# Antibody Fv design review: RNA polymerase subunit omega

The target is DNA-directed RNA polymerase subunit omega from Campylobacterales.

Target sequence: MDTLRTEEIAAKALKRVHNDRYLLASLIFERVKELGEGAKPLVDMDVKTYKLPDIAMREIAEGKVELTSIEDRE

Starting Fv, numbered sequentially along each chain: VH: QVQLVQSGAEVVKPGASVKVSCKASGYTFDFHILHWVRQAPGQGLEWIGSIIVDFGIPNYAQKFQGRATLTVDTSISTAYMELSRLRSDDTAVYYCTRFSGKYGFYFDVWGKGTTVTVSS VL: DIVMTQTPLSLSVTPGQPASISCKSSQSLQNSYGINYFSWYLQKPGQSPQSLIYKVSDRASGVPDRFSGSGSGTDFTLKISRVEAEDVGVYYCGQSYRLPLTFGSGTKVEIK

Computed backbone of the complex, before any changes:
């Protein structure tokens, strides 16, 4: 059950980044750091219950992460 | 005890491929991001790429894009790094290392390394 | 890519004396929350690298308090208050702020 939902979420997140796996991995890397430092999840998932990469993936899949704002960090 | 156990040394010819394994034990494999780092003889550390284990999604340094392939088999808690079209300057020790989990942002566990020698 | 410039390239230290290693990044490693994604690693002879310091100043598990880190933004320093024989090896700085992850060229620390 969780494996099937995981694949669906990943596919949705990948579509959000126009199938750019490098960008997807970079966004997850950045967001996992923020969540680990105490940032509030942007989805209804508790950091004590869920894996941080799963929270980040869900946030991207639901369009909660701005692609332009990540590029602006340079 | 947390461990990353790597496959043994490889001697390969230029143009060939090599596949290094990294078996994890003592922790929940799919909770972490796994990274691969190499070190040429007498040189510093070079990041090859990472894989988000739970999703099987890799990321690569630009230098290795198209030559490196990172995969995982979660049923046996094992990660793999394959490097193709090897050159003499790919001779190095290849490490798998995990990025620390929920609250850390550093490499807290390292494999012992796999020496890959590319020899004509 | 963020370039990490490490100085000196080598140190020869009398046992019990202090040592200091500098690392500079080509861009700030500080996020909007003030956290610097900067670490120090030690590679002892014949071993894998091991984490020494993370987030600039936090010691990894089991690291003695004679190791201290300081700095912010682009300038970072590792200090060893009294160098011991087991401290020999190559020290690397590294950033985990942006992919690709990058490291300094290393500082070899020896006992004279």
């Amino acid at each position: 059950m969780d494996t099937l939902r995981t694949e669906e979420i990943a596919a949705k997140a990948l579509k959000r980044v126009h199938n750019d796996r490098y960008l997807l991995a970079s966004l997850i890397f950045e967001r996992v750091k923020e969540l680990g430092e105490g940032a509030k999840p942007l989805v209804d998932m508790d950091v004590k219950t869920y894996k941080l990469p799963d929270i980040a993936m869900r946030e991207i899949a639901e369009g909660k992460v701005e692609l332009t704002s990540i590029e602006d960090r340079e | 005890q947390v461990q990353l156990v790597q496959s043994g040394a490889e001697v390969v010819k230029p143009g060939a491929s090599v596949k290094v394994s990294c078996k994890a034990s003592g922790y929940t494999f799919d909770f972490h991001i796994l990274h691969w780092v190499r070190q040429a003889p007498g040189q510093g550390l070079e990041w090859i790429g990472s894989i988000i284990v739970d999703f099987g999604i890799p990321n690569y340094a630009q230098k290795f894009q198209g030559r490196a392939t990172l995969t995982v088999d979660t049923s046996i808690s094992t990660a793999y790094m394959e490097l193709s079209r090897l050159r003499s300057d790919d001779t190095a020790v290849y490490y798998c290392t995990r990025f620390s989990g929920k609250y850390g942002f550093y490499f807290d566990v390292w494999g012992k390394g796999t020496t890959v020698t590319v020899s004509s | 890519d963020i370039v990490m410039t490490q100085t000196p390239l080598s140190l020869s230290v009398t046992p019990g004396q202090p040592a200091s290693i500098s690392c500079k990044s080509s861009q700030s490693l500080q996020n909007s929350y003030g956290i610097n994604y900067f670490s120090w690693y030690l590679q002892k002879p014949g071993q894998s690298p091991q984490s020494l310091i993370y987030k600039v100043s936090d010691r990894a598990s089991g690291v003695p308090d004679r190791f201290s880190g300081s700095g912010s933004g682009t300038d970072f320093t590792l200090k060893i208050s009294r160098v011991e024989a087991e401290d020999v090896g190559v020290y690397y700085c590294g950033q985990s702020y942006r992919l690709p992850l990058t490291f300094g060229s290393g500082t070899k620390v020896e006992i004279k």

All structures and binding outcomes here are computed predictions, untested by experiment.

## 1. VH Ile57Leu/Lys102Tyr

In the starting design, VH Ile57 in CDR-H2 grazes target Arg21, Leu24 and Met57. VH Lys102 in CDR-H3 touches target Leu52 and hydrogen-bonds to the Val47 backbone.

Ile57Leu/Lys102Tyr improves predicted binding and becomes the incumbent. The leucine settles against target Arg21, Leu24 and Ala25, while the tyrosine covers Val32, Leu52 and Pro53. Better nonpolar packing is the likely reason, though this variant cannot separate the swaps.

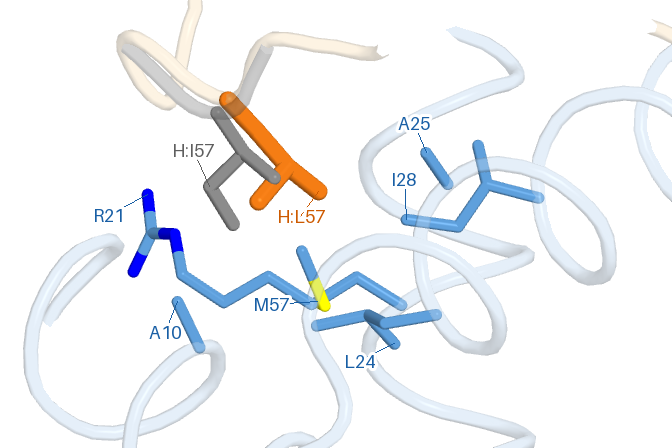
VH Ile57Leu, old side chain gray and new orange, with target residues including Arg21, Leu24 and Ala25 in blue. Here and below, any dashes link polar atoms that lie close in one sampled model; the text counts only contacts that most of the models share.

## 2. VH Leu57Phe

VH Leu57 lies against target Arg21, Leu24 and Ala25. For the Leu57Phe variant, predicted affinity falls relative to the incumbent. The ring reaches target Leu24, Ile28 and Met57, but both it and VH Asn59 miss Ala25. Leucine stays, its smaller side chain apparently fitting this helix better.

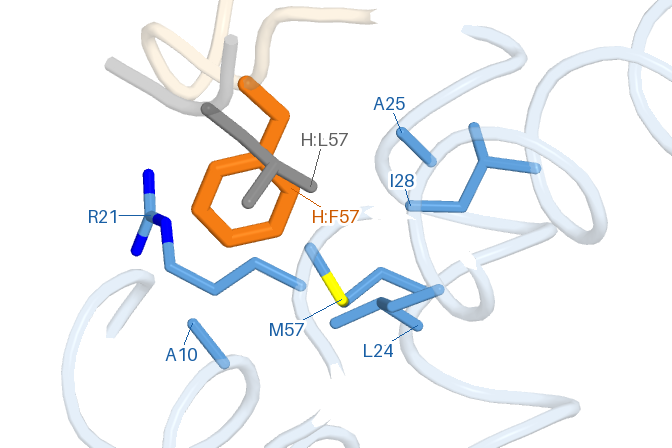
VH Leu57Phe near target Leu24, Ala25, Ile28 and Met57.

## 3. VH Phe31His/Tyr102Asp/Tyr103Glu/Phe105Arg

VH Phe31 touches target Lys51, while the CDR-H3 aromatics Tyr102, Tyr103 and Phe105 cover target Phe29, Val32, Lys33, Gly36, Leu52 and Pro53.

This form is predicted to grip less tightly and is dropped. No reliable bound arrangement emerges, but charged groups plausibly suit this largely nonpolar patch poorly.

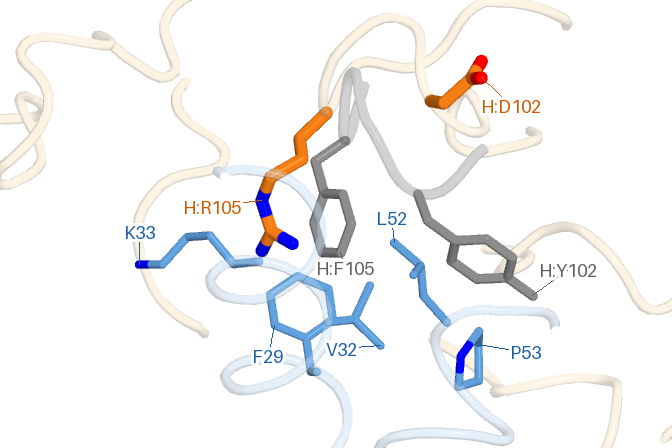
VH Phe105Arg and Tyr102Asp with target Phe29, Val32, Lys33, Leu52 and Pro53.

## 4. VH Tyr102Gly

VH Tyr102 rests on target Val32, Leu52 and Pro53. Carrying Tyr102Gly, the binder is essentially unchanged in modelled binding. Glycine only skims target Gly36 and Glu37, and VH Phe105 leaves target Phe29. Tyrosine stays but looks dispensable, suggesting that VH Leu57 mattered more in variant 1.

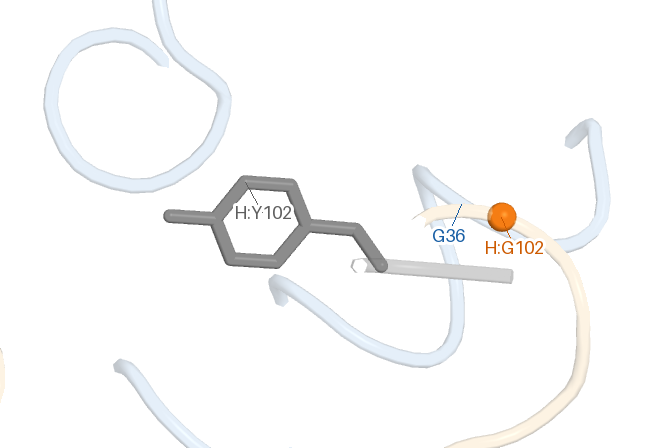
VH Tyr102Gly near target Gly36, with the old binder overlaid on the new pose.

## 5. VH Asp54Tyr/Phe55Tyr/Leu57Ile/Tyr102Phe

VH Asp54 forms a salt bridge with target Lys51, and VH Phe55 meets target Pro53, Asp54 and Met57. VH Leu57 and Tyr102 sit as in variant 1.

The prediction is that these swaps greatly weaken binding, so the incumbent stands. The variant cannot be placed reliably on the target; losing the salt bridge and the leucine's fit are possible causes.

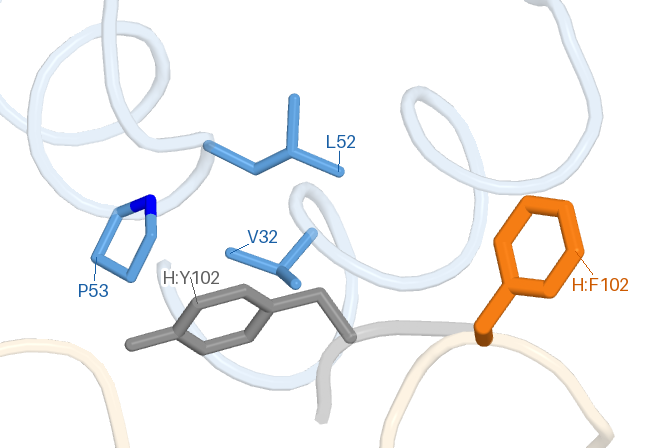
VH Tyr102Phe overlaid on the earlier design's pose, beside target Val32, Leu52 and Pro53.

## 6. VL Tyr33Lys

VL Tyr33 in CDR-L1 leans on target Glu34 and Glu37. Tyr33Lys improves predicted binding and is kept. Lysine merely brushes target Glu37, Gly38 and Ala39, so direct contacts do not explain the gain. A positive charge near these glutamates may help without a salt bridge.

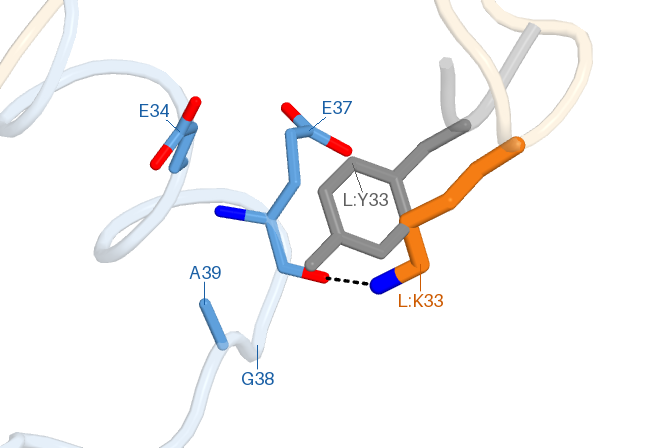
VL Tyr33Lys with target Glu34, Glu37, Gly38 and Ala39.

## 7. VH Phe31Arg/Phe55Trp/Tyr103Phe and VL Ser96Asp

VH Phe31 touches target Lys51; VH Phe55 meets target Thr6, Pro53, Asp54 and Met57; VH Tyr103 covers target Gly36. The VL Ser96 backbone hydrogen-bonds to target Lys33.

Computed affinity falls sharply, and the variant is discarded. Tryptophan adds a hydrogen bond to target Asp54, phenylalanine reaches Leu52, and aspartate keeps the backbone bond, so these contacts explain little. Arginine largely disengages from target Lys51, perhaps through charge repulsion.

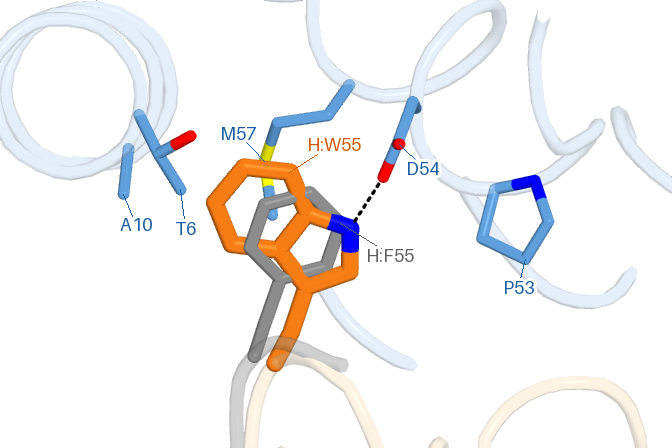
VH Phe55Trp among target Thr6, Ala10, Pro53, Asp54 and Met57.

## 8. VL Asn31Ser/Ser96Thr

VL Asn31 has no lasting target contact, while VL Ser96 in CDR-L3 has its backbone bond to target Lys33.

The Asn31Ser/Ser96Thr form is predicted to grip more tightly and becomes the incumbent. VL Ser31 hydrogen-bonds to target Glu37, and VL Lys33 and Tyr37 close around that glutamate. Threonine only grazes target Phe29 and Lys33, so the gain may center on Glu37, though neither swap is isolated.

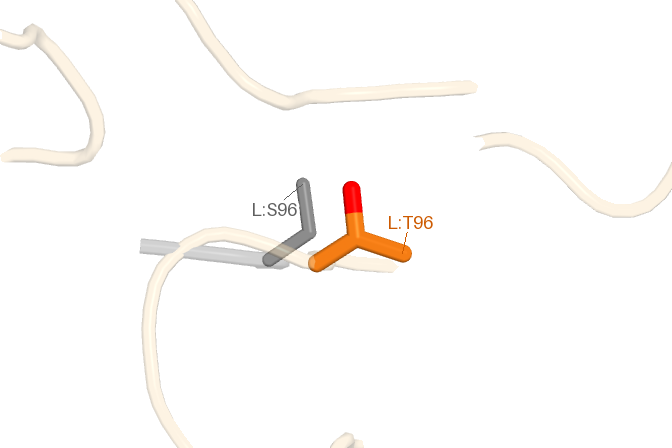
VL Ser96Thr, with no target residue close enough to draw.

## 9. VH Ile33Phe

VH Ile33 in CDR-H1 makes no consistent contact with the target. With Ile33Phe, the binder is improved in modelled binding, and the swap carries forward. The ring reaches target Phe29 and Val32, probably filling hydrophobic space that isoleucine leaves open. VH Tyr102 also picks up target Lys51.

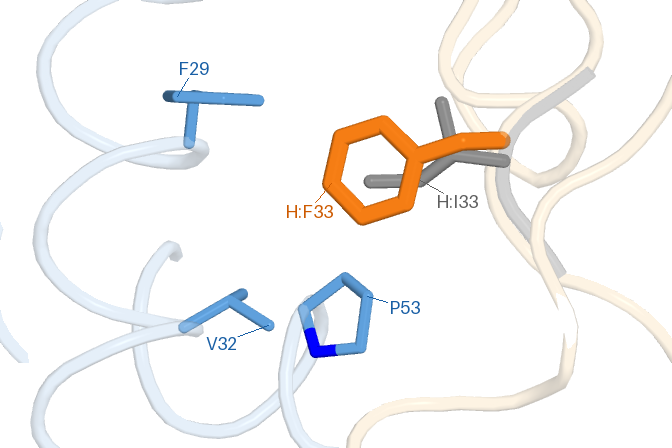
VH Ile33Phe beside target Phe29, Val32 and Pro53.

## 10. VL Leu99Phe

VL Leu99 in CDR-L3 sits against target Ser26 and Phe29. The expectation is that Leu99Phe leaves binding about unchanged, so leucine stays. The ring covers the same residues, suggesting either hydrophobe serves, and VH Phe55 gains target Ile28 without clear benefit.

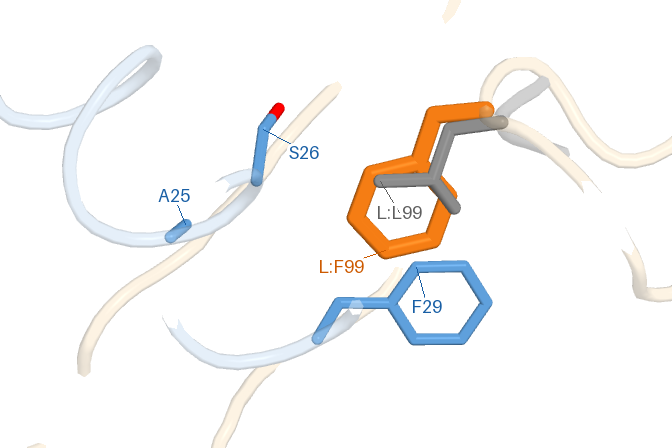
VL Leu99Phe with target Ala25, Ser26 and Phe29.

## 11. VH Ile52Val/Pro58Phe/Tyr103Asn/Phe105Gln

VH Ile52 contacts target Ala25 and Ile28, and VH Pro58 skims Arg21, Tyr22 and Ala25. VH Tyr103 and Phe105 cover target Phe29, Val32, Lys33, Gly36 and Leu52.

Together the swaps weaken predicted binding and are dropped. The new phenylalanine reaches target Tyr22, but valine loses Ile28 and asparagine loses Leu52. Glutamine bonds to target Glu37, while VL Ser31 no longer does. Lost nonpolar packing probably outweighs the additions.

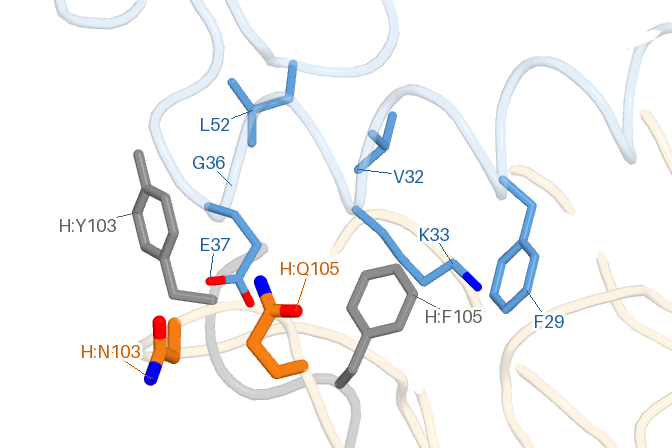
VH Phe105Gln and Tyr103Asn with target Phe29, Val32, Gly36, Glu37 and Leu52.

## 12. VH Phe55Tyr/Leu57Val/Tyr103Ser and VL Tyr37Leu

VH Phe55, Leu57 and Tyr103 touch patches around target Pro53, Leu24 and Gly36, respectively. VL Tyr37 contacts target Lys33 and hydrogen-bonds to Glu37.

Predicted affinity falls, leaving the incumbent in place. VH Tyr55 bonds to target Asp54 but leaves Pro53; valine loses target Arg21, serine disengages, and VL Leu37 loses target Glu37. The shorter side chains probably give up too much surface.

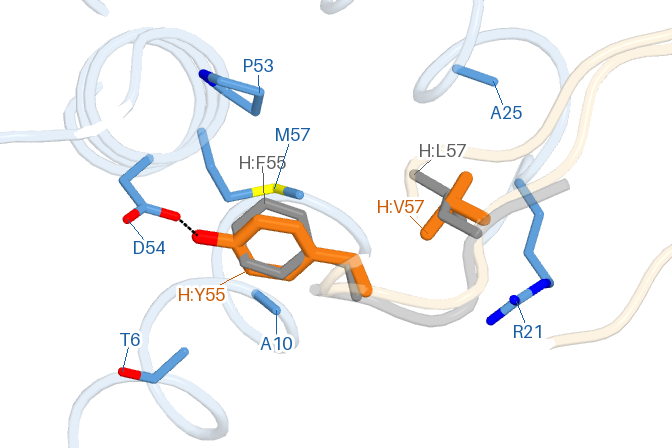
VH Phe55Tyr and Leu57Val near target Arg21, Ala25, Pro53, Asp54 and Met57.

## 13. VL Tyr97Gln

VL Tyr97 hydrogen-bonds through its backbone to target Lys33. The Tyr97Gln form is modelled to grip about as tightly and is not adopted. The bond persists, likely because it needs no particular side chain. VL Arg98 loses its salt bridge to target Glu30 but also escapes the like charge of target Lys33.

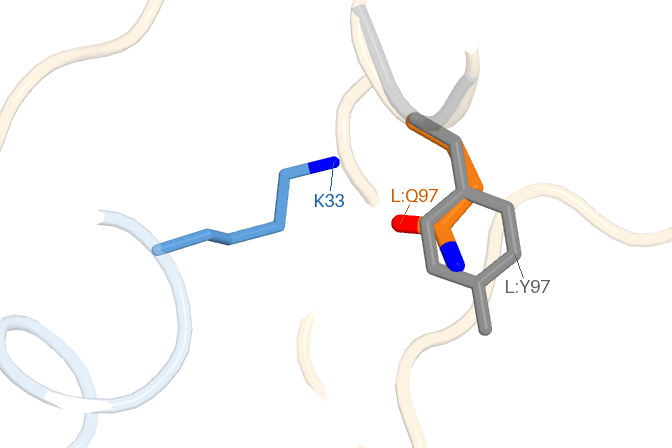
VL Tyr97Gln beside target Lys33.

## 14. VH Gly101Asn/Gly104Ser and VL Phe38Leu/Leu99Phe

Of these residues, only VL Leu99 steadily touches the target, at Ser26 and Phe29. Carrying all four swaps, the binder is improved in predicted binding and becomes the incumbent.

VL Phe99 adds target Ala25, VH Phe55 gains target Ile28, and the VL Thr96 backbone bonds to target Lys33. Since Leu99Phe alone is neutral, the other swaps, still without steady contacts, may help by shaping the loops.

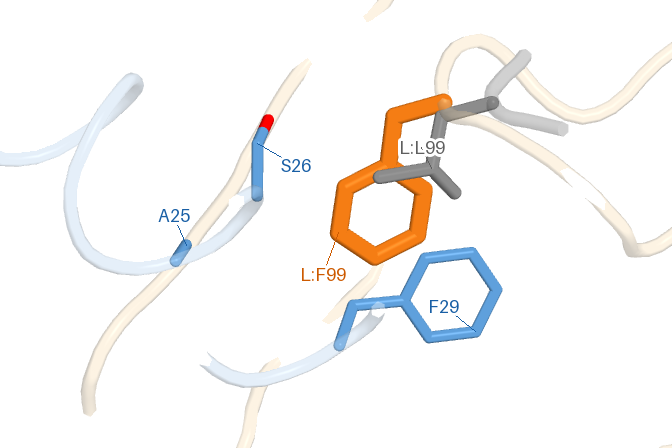
VL Leu99Phe against target Ala25, Ser26 and Phe29.

## 15. VH Asn59Val/Tyr103Lys

VH Asn59 hydrogen-bonds to target Ser26 and the Tyr22 backbone; VH Tyr103 covers target Gly36 and Leu52.

The prediction is that Asn59Val/Tyr103Lys leaves binding roughly unchanged, and the incumbent stays. Valine's packing against target Tyr22 and Ala25 may offset the lost bonds. Lysine retains only target Gly36, and VH Tyr60 and Gln65 leave target Tyr22.

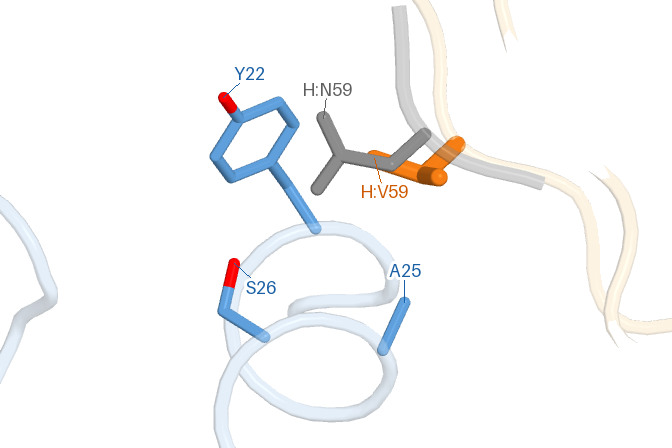
VH Asn59Val with target Tyr22, Ala25 and Ser26.

## The resulting design

Variant 14 is the overall best, with far better predicted binding than the start and a confidently modelled interface. It carries VH Ile33Phe/Ile57Leu/Gly101Asn/Lys102Tyr/Gly104Ser and VL Asn31Ser/Tyr33Lys/Phe38Leu/Ser96Thr/Leu99Phe.

Final Fv: VH: QVQLVQSGAEVVKPGASVKVSCKASGYTFDFHFLHWVRQAPGQGLEWIGSIIVDFGLPNYAQKFQGRATLTVDTSISTAYMELSRLRSDDTAVYYCTRFSNYYSFYFDVWGKGTTVTVSS VL: DIVMTQTPLSLSVTPGQPASISCKSSQSLQSSKGINYLSWYLQKPGQSPQSLIYKVSDRASGVPDRFSGSGSGTDFTLKISRVEAEDVGVYYCGQTYRFPLTFGSGTKVEIK

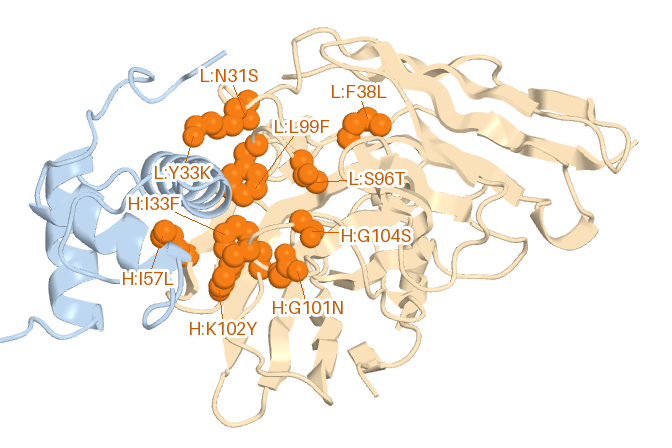
The final complex, target pale blue and binder pale orange, with changed side chains as orange spheres.

## What this target wants

The predictions favor hydrophobic coverage of the target helix spanning Leu24 to Val32: aromatic VH Phe33 and Phe105, aliphatic VH Ile52 and Leu57, and leucine or phenylalanine at VL 99. VH Phe55 extends this to target Pro53 and Met57.

At the edges, they favor VH Asp30 and Asp54 opposite target Lys51, and the hydroxyls of VL Ser31 and Tyr37, with VL Lys33 nearby, around target Glu37. VH 59, 102 and 103 and VL 97 tolerate some change.

They disfavor phenylalanine at VH 57. Combinations that enlarge VH Phe55 or replace several CDR-H3 aromatics with polar or charged residues also fare worse, even with new hydrogen bonds, although no single swap in them can be blamed.